The surface at issue was a mostly helical face of an LXG domain-containing protein from Secundilactobacillus. It drew on stretches near both ends of the sequence and mixed hydrophobic side chains with polar and acidic ones.

The target: MKPNNMASYLPVLTQIIENTDKTGGEMNADFEQLRQAIDQDQVAGLGTETLTTIKATFQKGTDTYTQNLNQLQQASVPVRILGKHKQLVSAYRNYAEACQAMVNAIDPEQQTVDVEAFDTSEHEQENMMEKVTNAAQRIMATVM

The starting binder, an antibody Fv: VH: EVKLLESGPGLVQPSQTLSLTCTVSGFKLSRYGMSWVRQPPGKGLEWIAAIDDDGDTYYNSALKSRLSINRDTSKSQVFLKMNSLQTEDTAIYFCTRSVLFLPFLYWGPGTMVTVSS VL: DIQMTQSPPSLSASLGDKVTITCQASQDISIFLAWYQQKPGKAPRQLIRYTNQLVLGTPSRFSGSGSGRDFSFSISNVASEDIASYYCLQYRSLNTFGAGTKLEIK

Co-folded model of the target and the binder:
Amino acid sequence: MKPNNMASYLPVLTQIIENTDKTGGEMNADFEQLRQAIDQDQVAGLGTETLTTIKATFQKGTDTYTQNLNQLQQASVPVRILGKHKQLVSAYRNYAEACQAMVNAIDPEQQTVDVEAFDTSEHEQENMMEKVTNAAQRIMATVM
Amino acid sequence: EVKLLESGPGLVQPSQTLSLTCTVSGFKLSRYGMSWVRQPPGKGLEWIAAIDDDGDTYYNSALKSRLSINRDTSKSQVFLKMNSLQTEDTAIYFCTRSVLFLPFLYWGPGTMVTVSS
Amino acid sequence: DIQMTQSPPSLSASLGDKVTITCQASQDISIFLAWYQQKPGKAPRQLIRYTNQLVLGTPSRFSGSGSGRDFSFSISNVASEDIASYYCLQYRSLNTFGAGTKLEIK
């Protein structure tokens, strides 16, 4: 009897989904603070210490997403979902890269944000999270 | 921080329509599935309705003819309507959030609904 | 719809006992079964998903087993904080709770 690869795969998928949700929630307050400052053209008013803290929060979240990507890449994948898993990995990689681009847009030393890069990153995060969600749903539709 | 809070009429009469609201914060409602689960006093849990992140609706088949679930994502609110109330509909009503196919991970404190003459 | 038959409806245990609760599905639900704990006046808390996967923070004295249609939940070394009602949930197709099991301490 072949081992139940689905039983070993589903905990990995679940951990990624739960951890992504939790990590996004932990960053939400800092994101809203920075978004409001950007929209009001008051980024410098936040100050270097606040911007450094927000950047560190986003970097911690991005590092978590990179760890999740590594776990997805190392997962033992049942053959019948291999194509769908590759789609999930690709979307998750793009999501993590967009998150890193947002971190890189914040310059606490200059008290600035590259607003074009920040806005592009926000849009790309939204698009890629939709693709992550759709890929995960397609995997579950196959195995459930 | 994820928060869910149910509100409703408390006491209603038989044959009336129940309207419940779940007000949420700490997440974008358009990205998550939400459910209503009820519990009659001293009895077990019963899932009754869900709305997924795409806005598709699902109902417990025994109650489906009397139920409607909706949401207003701009107000961060989920609604449950149940018509033709009976005394057997007396229960605590919980709203709860899923993450995709992961069932019922966050719960509100519930709101008591009593159906009595 | 999928029906879930949970037994027993109530259990009396002494501290340190092992107790077991069962759920039977009316059709094959594979591994898509969760277990919830509910203390009086509180919302339910998920303890186990995918039949036997402990949710983070669930004490290791809780366990689950089974597949297909027949599932078990066990508590080893029952403690006073385990006084609660316990529910299985199938989530293969829509959602169905078992009727619940009330655990009491003698």

Every structure and every effect on binding described here was computed, not measured. Numbering ran sequentially along each chain. Antibody residues were labelled heavy or light, and unlabelled residues belonged to the target. Each design was made from the best one so far, the reference, and compared with it.

## Design 1: heavy 99, light 92

Changing V to Q at heavy position 99 and R to M at light position 92 was predicted to diminish binding greatly. Heavy V99 had rested against D21, and light R92 had hydrogen-bonded to the backbone of M144. The variant could not be placed reliably on the target, so the cause stayed open. The starting design remained the reference.

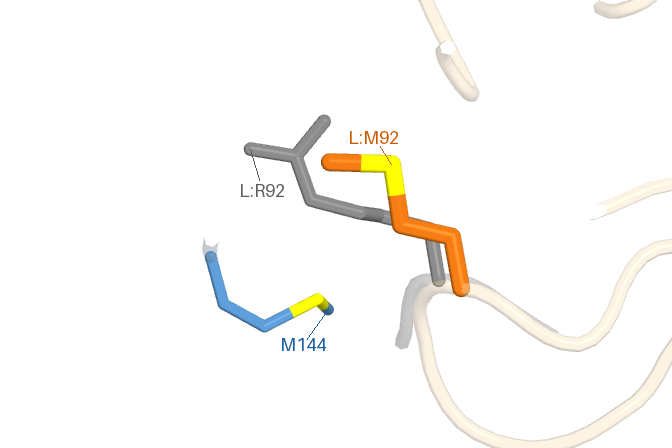
R to M at light position 92 beside M144, with the old side chain gray, the new one orange and the target's residues blue. These views use one predicted model apiece and draw its polar contacts as dashes; only those that persist from model to model count as bonds in the text.

## Design 2: heavy 106, light 31

Y to F at heavy position 106, with I to A at light position 31, was also predicted to diminish binding greatly. Heavy Y106 had only grazed D21, and light I31 had brushed A7 and L10. Such faint contacts hardly explained the loss, and no dependable model of the new complex emerged.

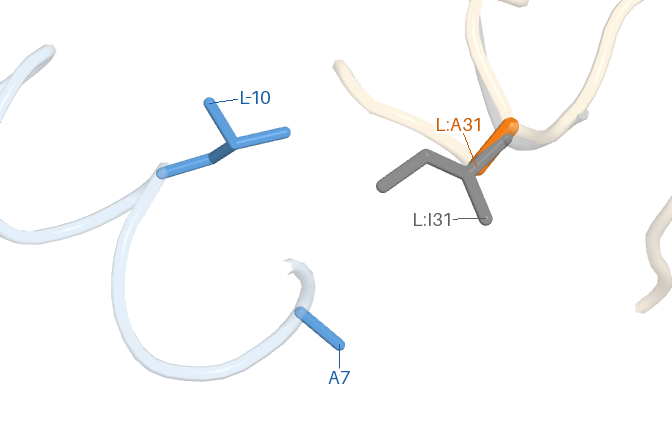
I to A at light position 31 near A7 and L10, with the variant laid onto the earlier pose.

## Design 3: heavy 102, light 55

Together, L to I at heavy position 102 and V to P at light position 55 were predicted to boost binding greatly, and this design became the reference. The isoleucine lay against T14 as the leucine had, while the proline gained a faint contact with E18.

Elsewhere, heavy F101 reached A136, heavy L105 reached E18 and light Y50 reached M140, although some contacts vanished, including the hydrogen bond from light Y50 to T14. The more constrained residues may have reseated the loops, but neither could be credited alone.

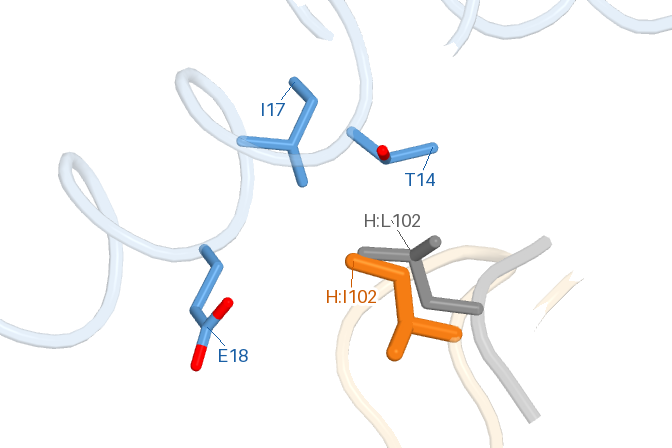
L to I at heavy position 102, with T14, I17 and E18.

## Design 4: heavy 99 and 102

Next came V to L at heavy position 99 and I back to L at heavy position 102, a pair predicted to diminish binding. Heavy L99 still met D21, and heavy L102 touched E18 as well as T14. However, heavy L100 lost I17, and heavy Y106 lost a hydrogen bond to D21. Side-chain shape may have mattered through its effect on neighbours. Both mutations were dropped.

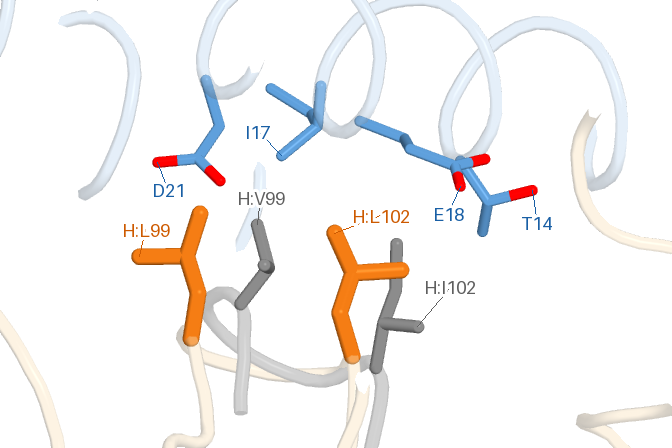
V to L at heavy position 99 and I to L at heavy position 102, with T14, I17, E18 and D21.

## Design 5: heavy 31 and 101

Binding was predicted to diminish with R to K at heavy position 31 and F to W at heavy position 101, so the reference stood. The lysine gave up a marginal contact with E126. The tryptophan kept L13, A136 and M140, added I17 and Q137, and hydrogen-bonded to T14. Yet light Y50 and light Q53 both lost hold of T14, suggesting that the larger ring displaced useful interactions.

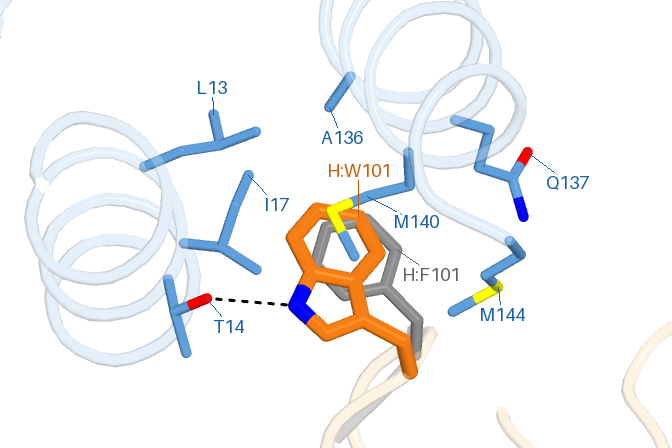
F to W at heavy position 101, with L13, T14, I17, A136, Q137 and M140.

## Design 6: light 53

On its own, Q to L at light position 53 was predicted to diminish binding and was discarded. Leucine preserved the contact with P11 and added L10, but could not replace glutamine's hydrogen bond to T14. That bond probably outweighed the extra hydrophobic contact, though heavy Y32 also stopped packing against D21.

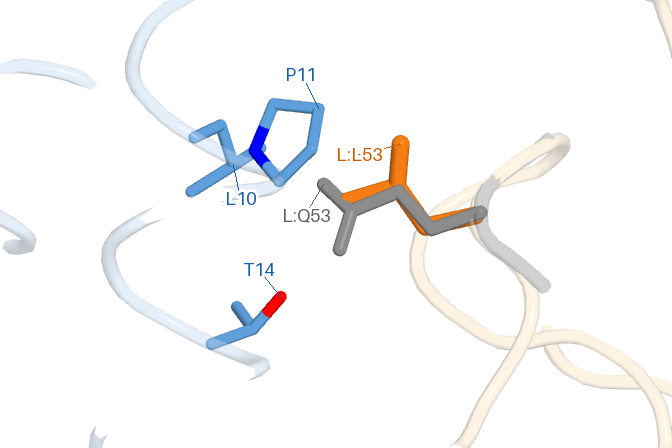
Q to L at light position 53, with L10, P11 and T14.

## Design 7: light 32

The mutation F to E at light position 32 was predicted to boost binding, and it was carried forward. Glutamate lay against M144 as phenylalanine had, and light I31 now joined it there. A flexible, polar side chain may have suited this end of the target better than a bulky ring.

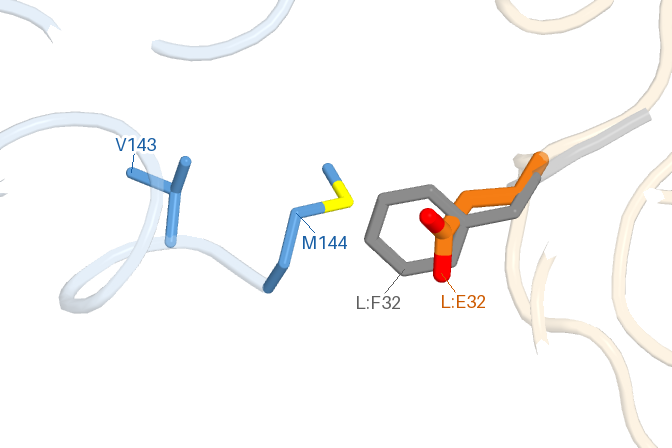
F to E at light position 32, with V143 and M144.

## Design 8: heavy 103 and 105

P to G at heavy position 103 and L to G at heavy position 105 were predicted to diminish binding sharply, and neither was kept. Heavy position 103 had no lasting contact either way, while removing the leucine cost its contact with E18. Heavy V99, heavy L100 and heavy F101 also let go of D21, I17 and L13, respectively. The glycines plausibly loosened the whole CDR-H3 loop.

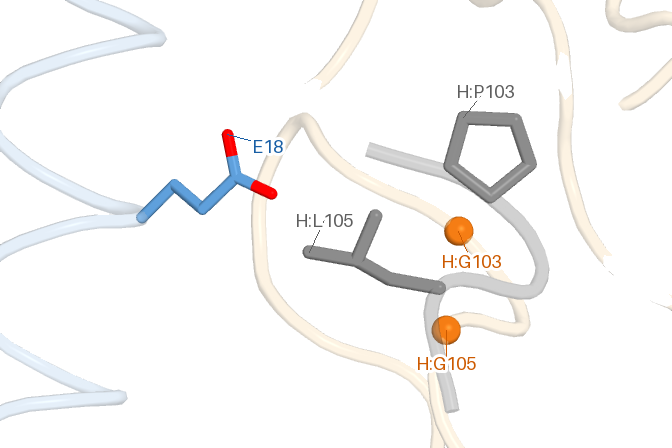
P to G at heavy position 103 and L to G at heavy position 105, with E18.

## Design 9: light 30 and 92

With S to N at light position 30 and R to S at light position 92, predicted binding stayed about the same, and the reference held. The asparagine gained contact with M144, while the serine lost arginine's slight touch on it. These effects may have been small or offsetting.

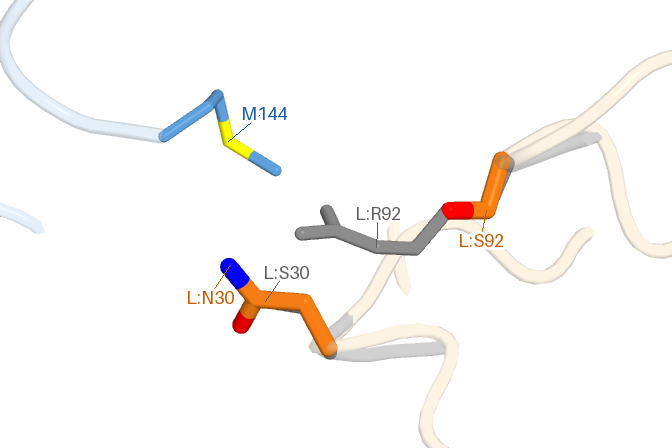
S to N at light position 30 and R to S at light position 92, with M144.

## Design 10: heavy 53, light 30

Pairing D to K at heavy position 53 with S to N at light position 30 was predicted to boost binding, making a new reference. Neither old residue had steadily touched the target, and the new ones merely brushed Q137 and M144, respectively. The charge reversal might have suited an acidic target, but the contacts explained little and neither mutation was tested alone.

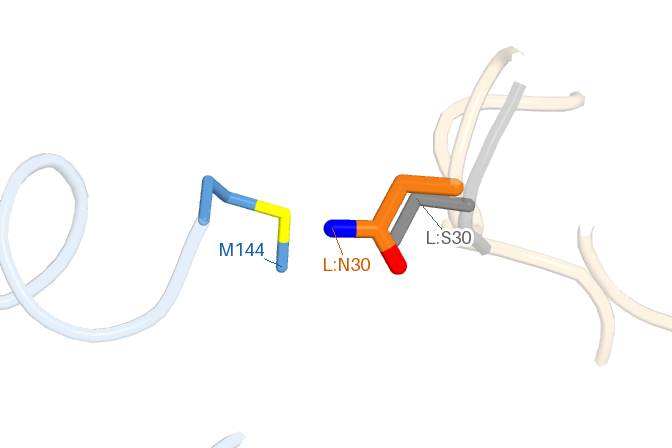
S to N at light position 30, with M144.

## Design 11: heavy 32

Y to R at heavy position 32 left predicted binding essentially unchanged. Tyrosine had both packed against D21 and hydrogen-bonded to it, whereas arginine formed a salt bridge with it. The trade seemed even, and tyrosine stayed.

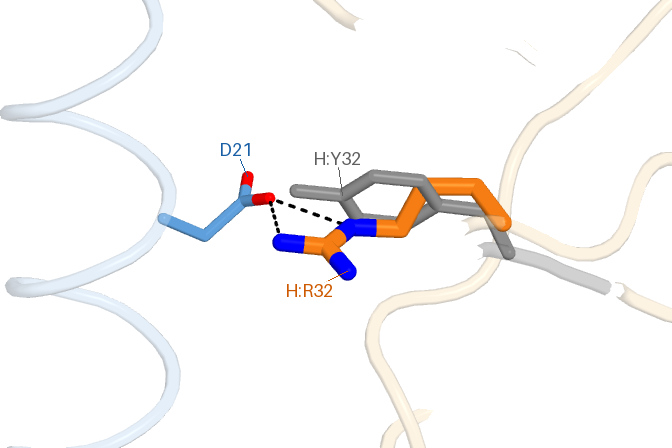
Y to R at heavy position 32, with D21.

## Design 12: light 53 and 94

Little change in binding was predicted for Q to D at light position 53 with L to G at light position 94, and neither was adopted. Aspartate retained both the P11 contact and the T14 hydrogen bond, supporting the idea that this bond mattered. Light position 94 made no steady contact before or after.

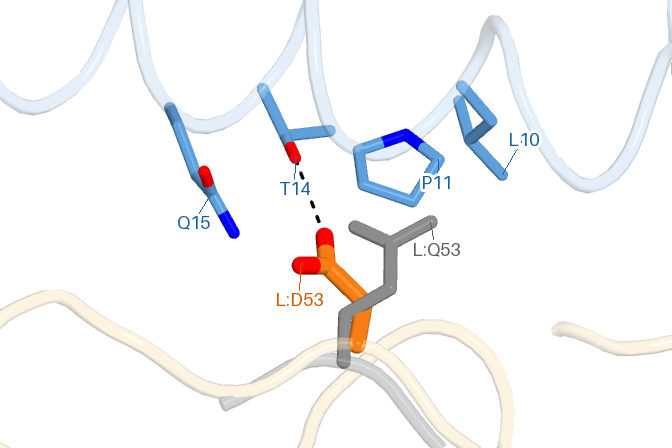
Q to D at light position 53, with L10, P11, T14 and Q15.

## Design 13: light 31 and 55

Combining I to M at light position 31 with P to S at light position 55 was predicted to diminish binding greatly, so both were set aside. The methionine lost M144, while the serine skimmed E18 as proline had. Heavy F101 also lost L13 and T14, and heavy I102 lost T14, suggesting that light-chain changes could unseat the heavy loop.

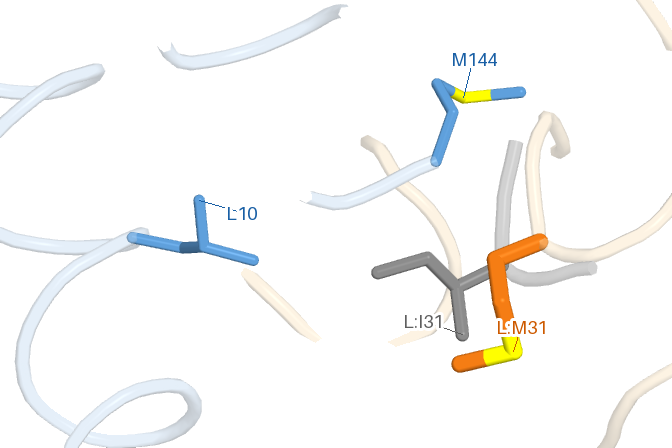
I to M at light position 31, with L10 and M144.

## Design 14: heavy 31, light 53

R to K at heavy position 31 and Q to D at light position 53 were predicted to leave binding much as it was, and the reference remained. Lysine again lost the faint E126 contact, while aspartate kept P11 and hydrogen-bonded to Q15 as well as T14. This pointed toward tryptophan as the trouble in design 5, without proving it.

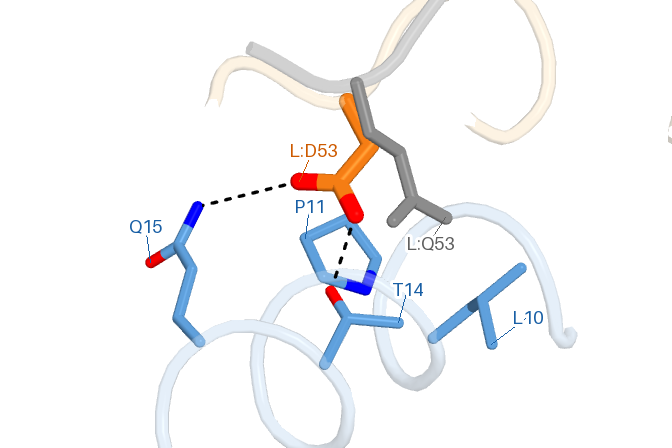
Q to D at light position 53, with L10, P11, T14 and Q15.

## What the predictions favored

Design 10 was the best overall, predicted to bind far better than the start. It carried heavy K53 and heavy I102, with light N30, light E32 and light P55.

Its sequences: VH: EVKLLESGPGLVQPSQTLSLTCTVSGFKLSRYGMSWVRQPPGKGLEWIAAIDKDGDTYYNSALKSRLSINRDTSKSQVFLKMNSLQTEDTAIYFCTRSVLFIPFLYWGPGTMVTVSS VL: DIQMTQSPPSLSASLGDKVTITCQASQDINIELAWYQQKPGKAPRQLIRYTNQLPLGTPSRFSGSGSGRDFSFSISNVASEDIASYYCLQYRSLNTFGAGTKLEIK

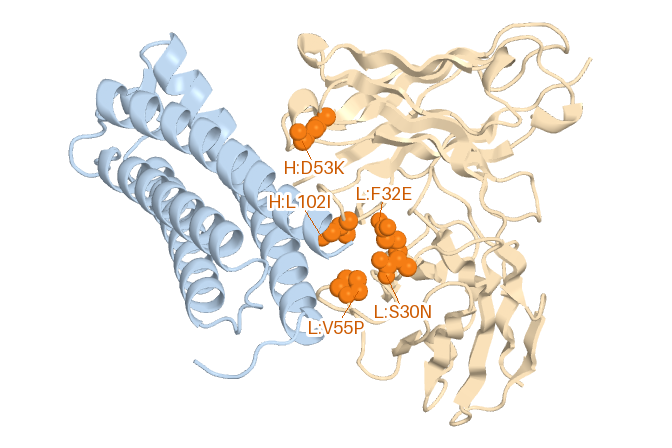
The whole final complex, with the target pale blue, the binder pale orange and side chains that differed from the start as orange spheres.

The predictions favored a hydrophobic CDR-H3, with heavy L100, heavy F101 and heavy I102 covering the patch around L13, T14, I17, Q137 and M140, flanked by heavy V99 and heavy L105. Basic residues met the surrounding acids: heavy R97 paired with D21, light R49 with E18 and heavy K28 with E126.

They also favored a hydrogen-bonding partner for T14 at light position 53, either Q or D, and a partner for D21 at heavy position 32, either Y or R. Near M144, glutamate fared better than phenylalanine at light position 32.

Leucine at light position 53 was the clearest thing to avoid. Glycines or bulkier residues in CDR-H3, and replacements of light I31 or light P55, also accompanied weaker predicted binding, though that evidence came only from paired mutations.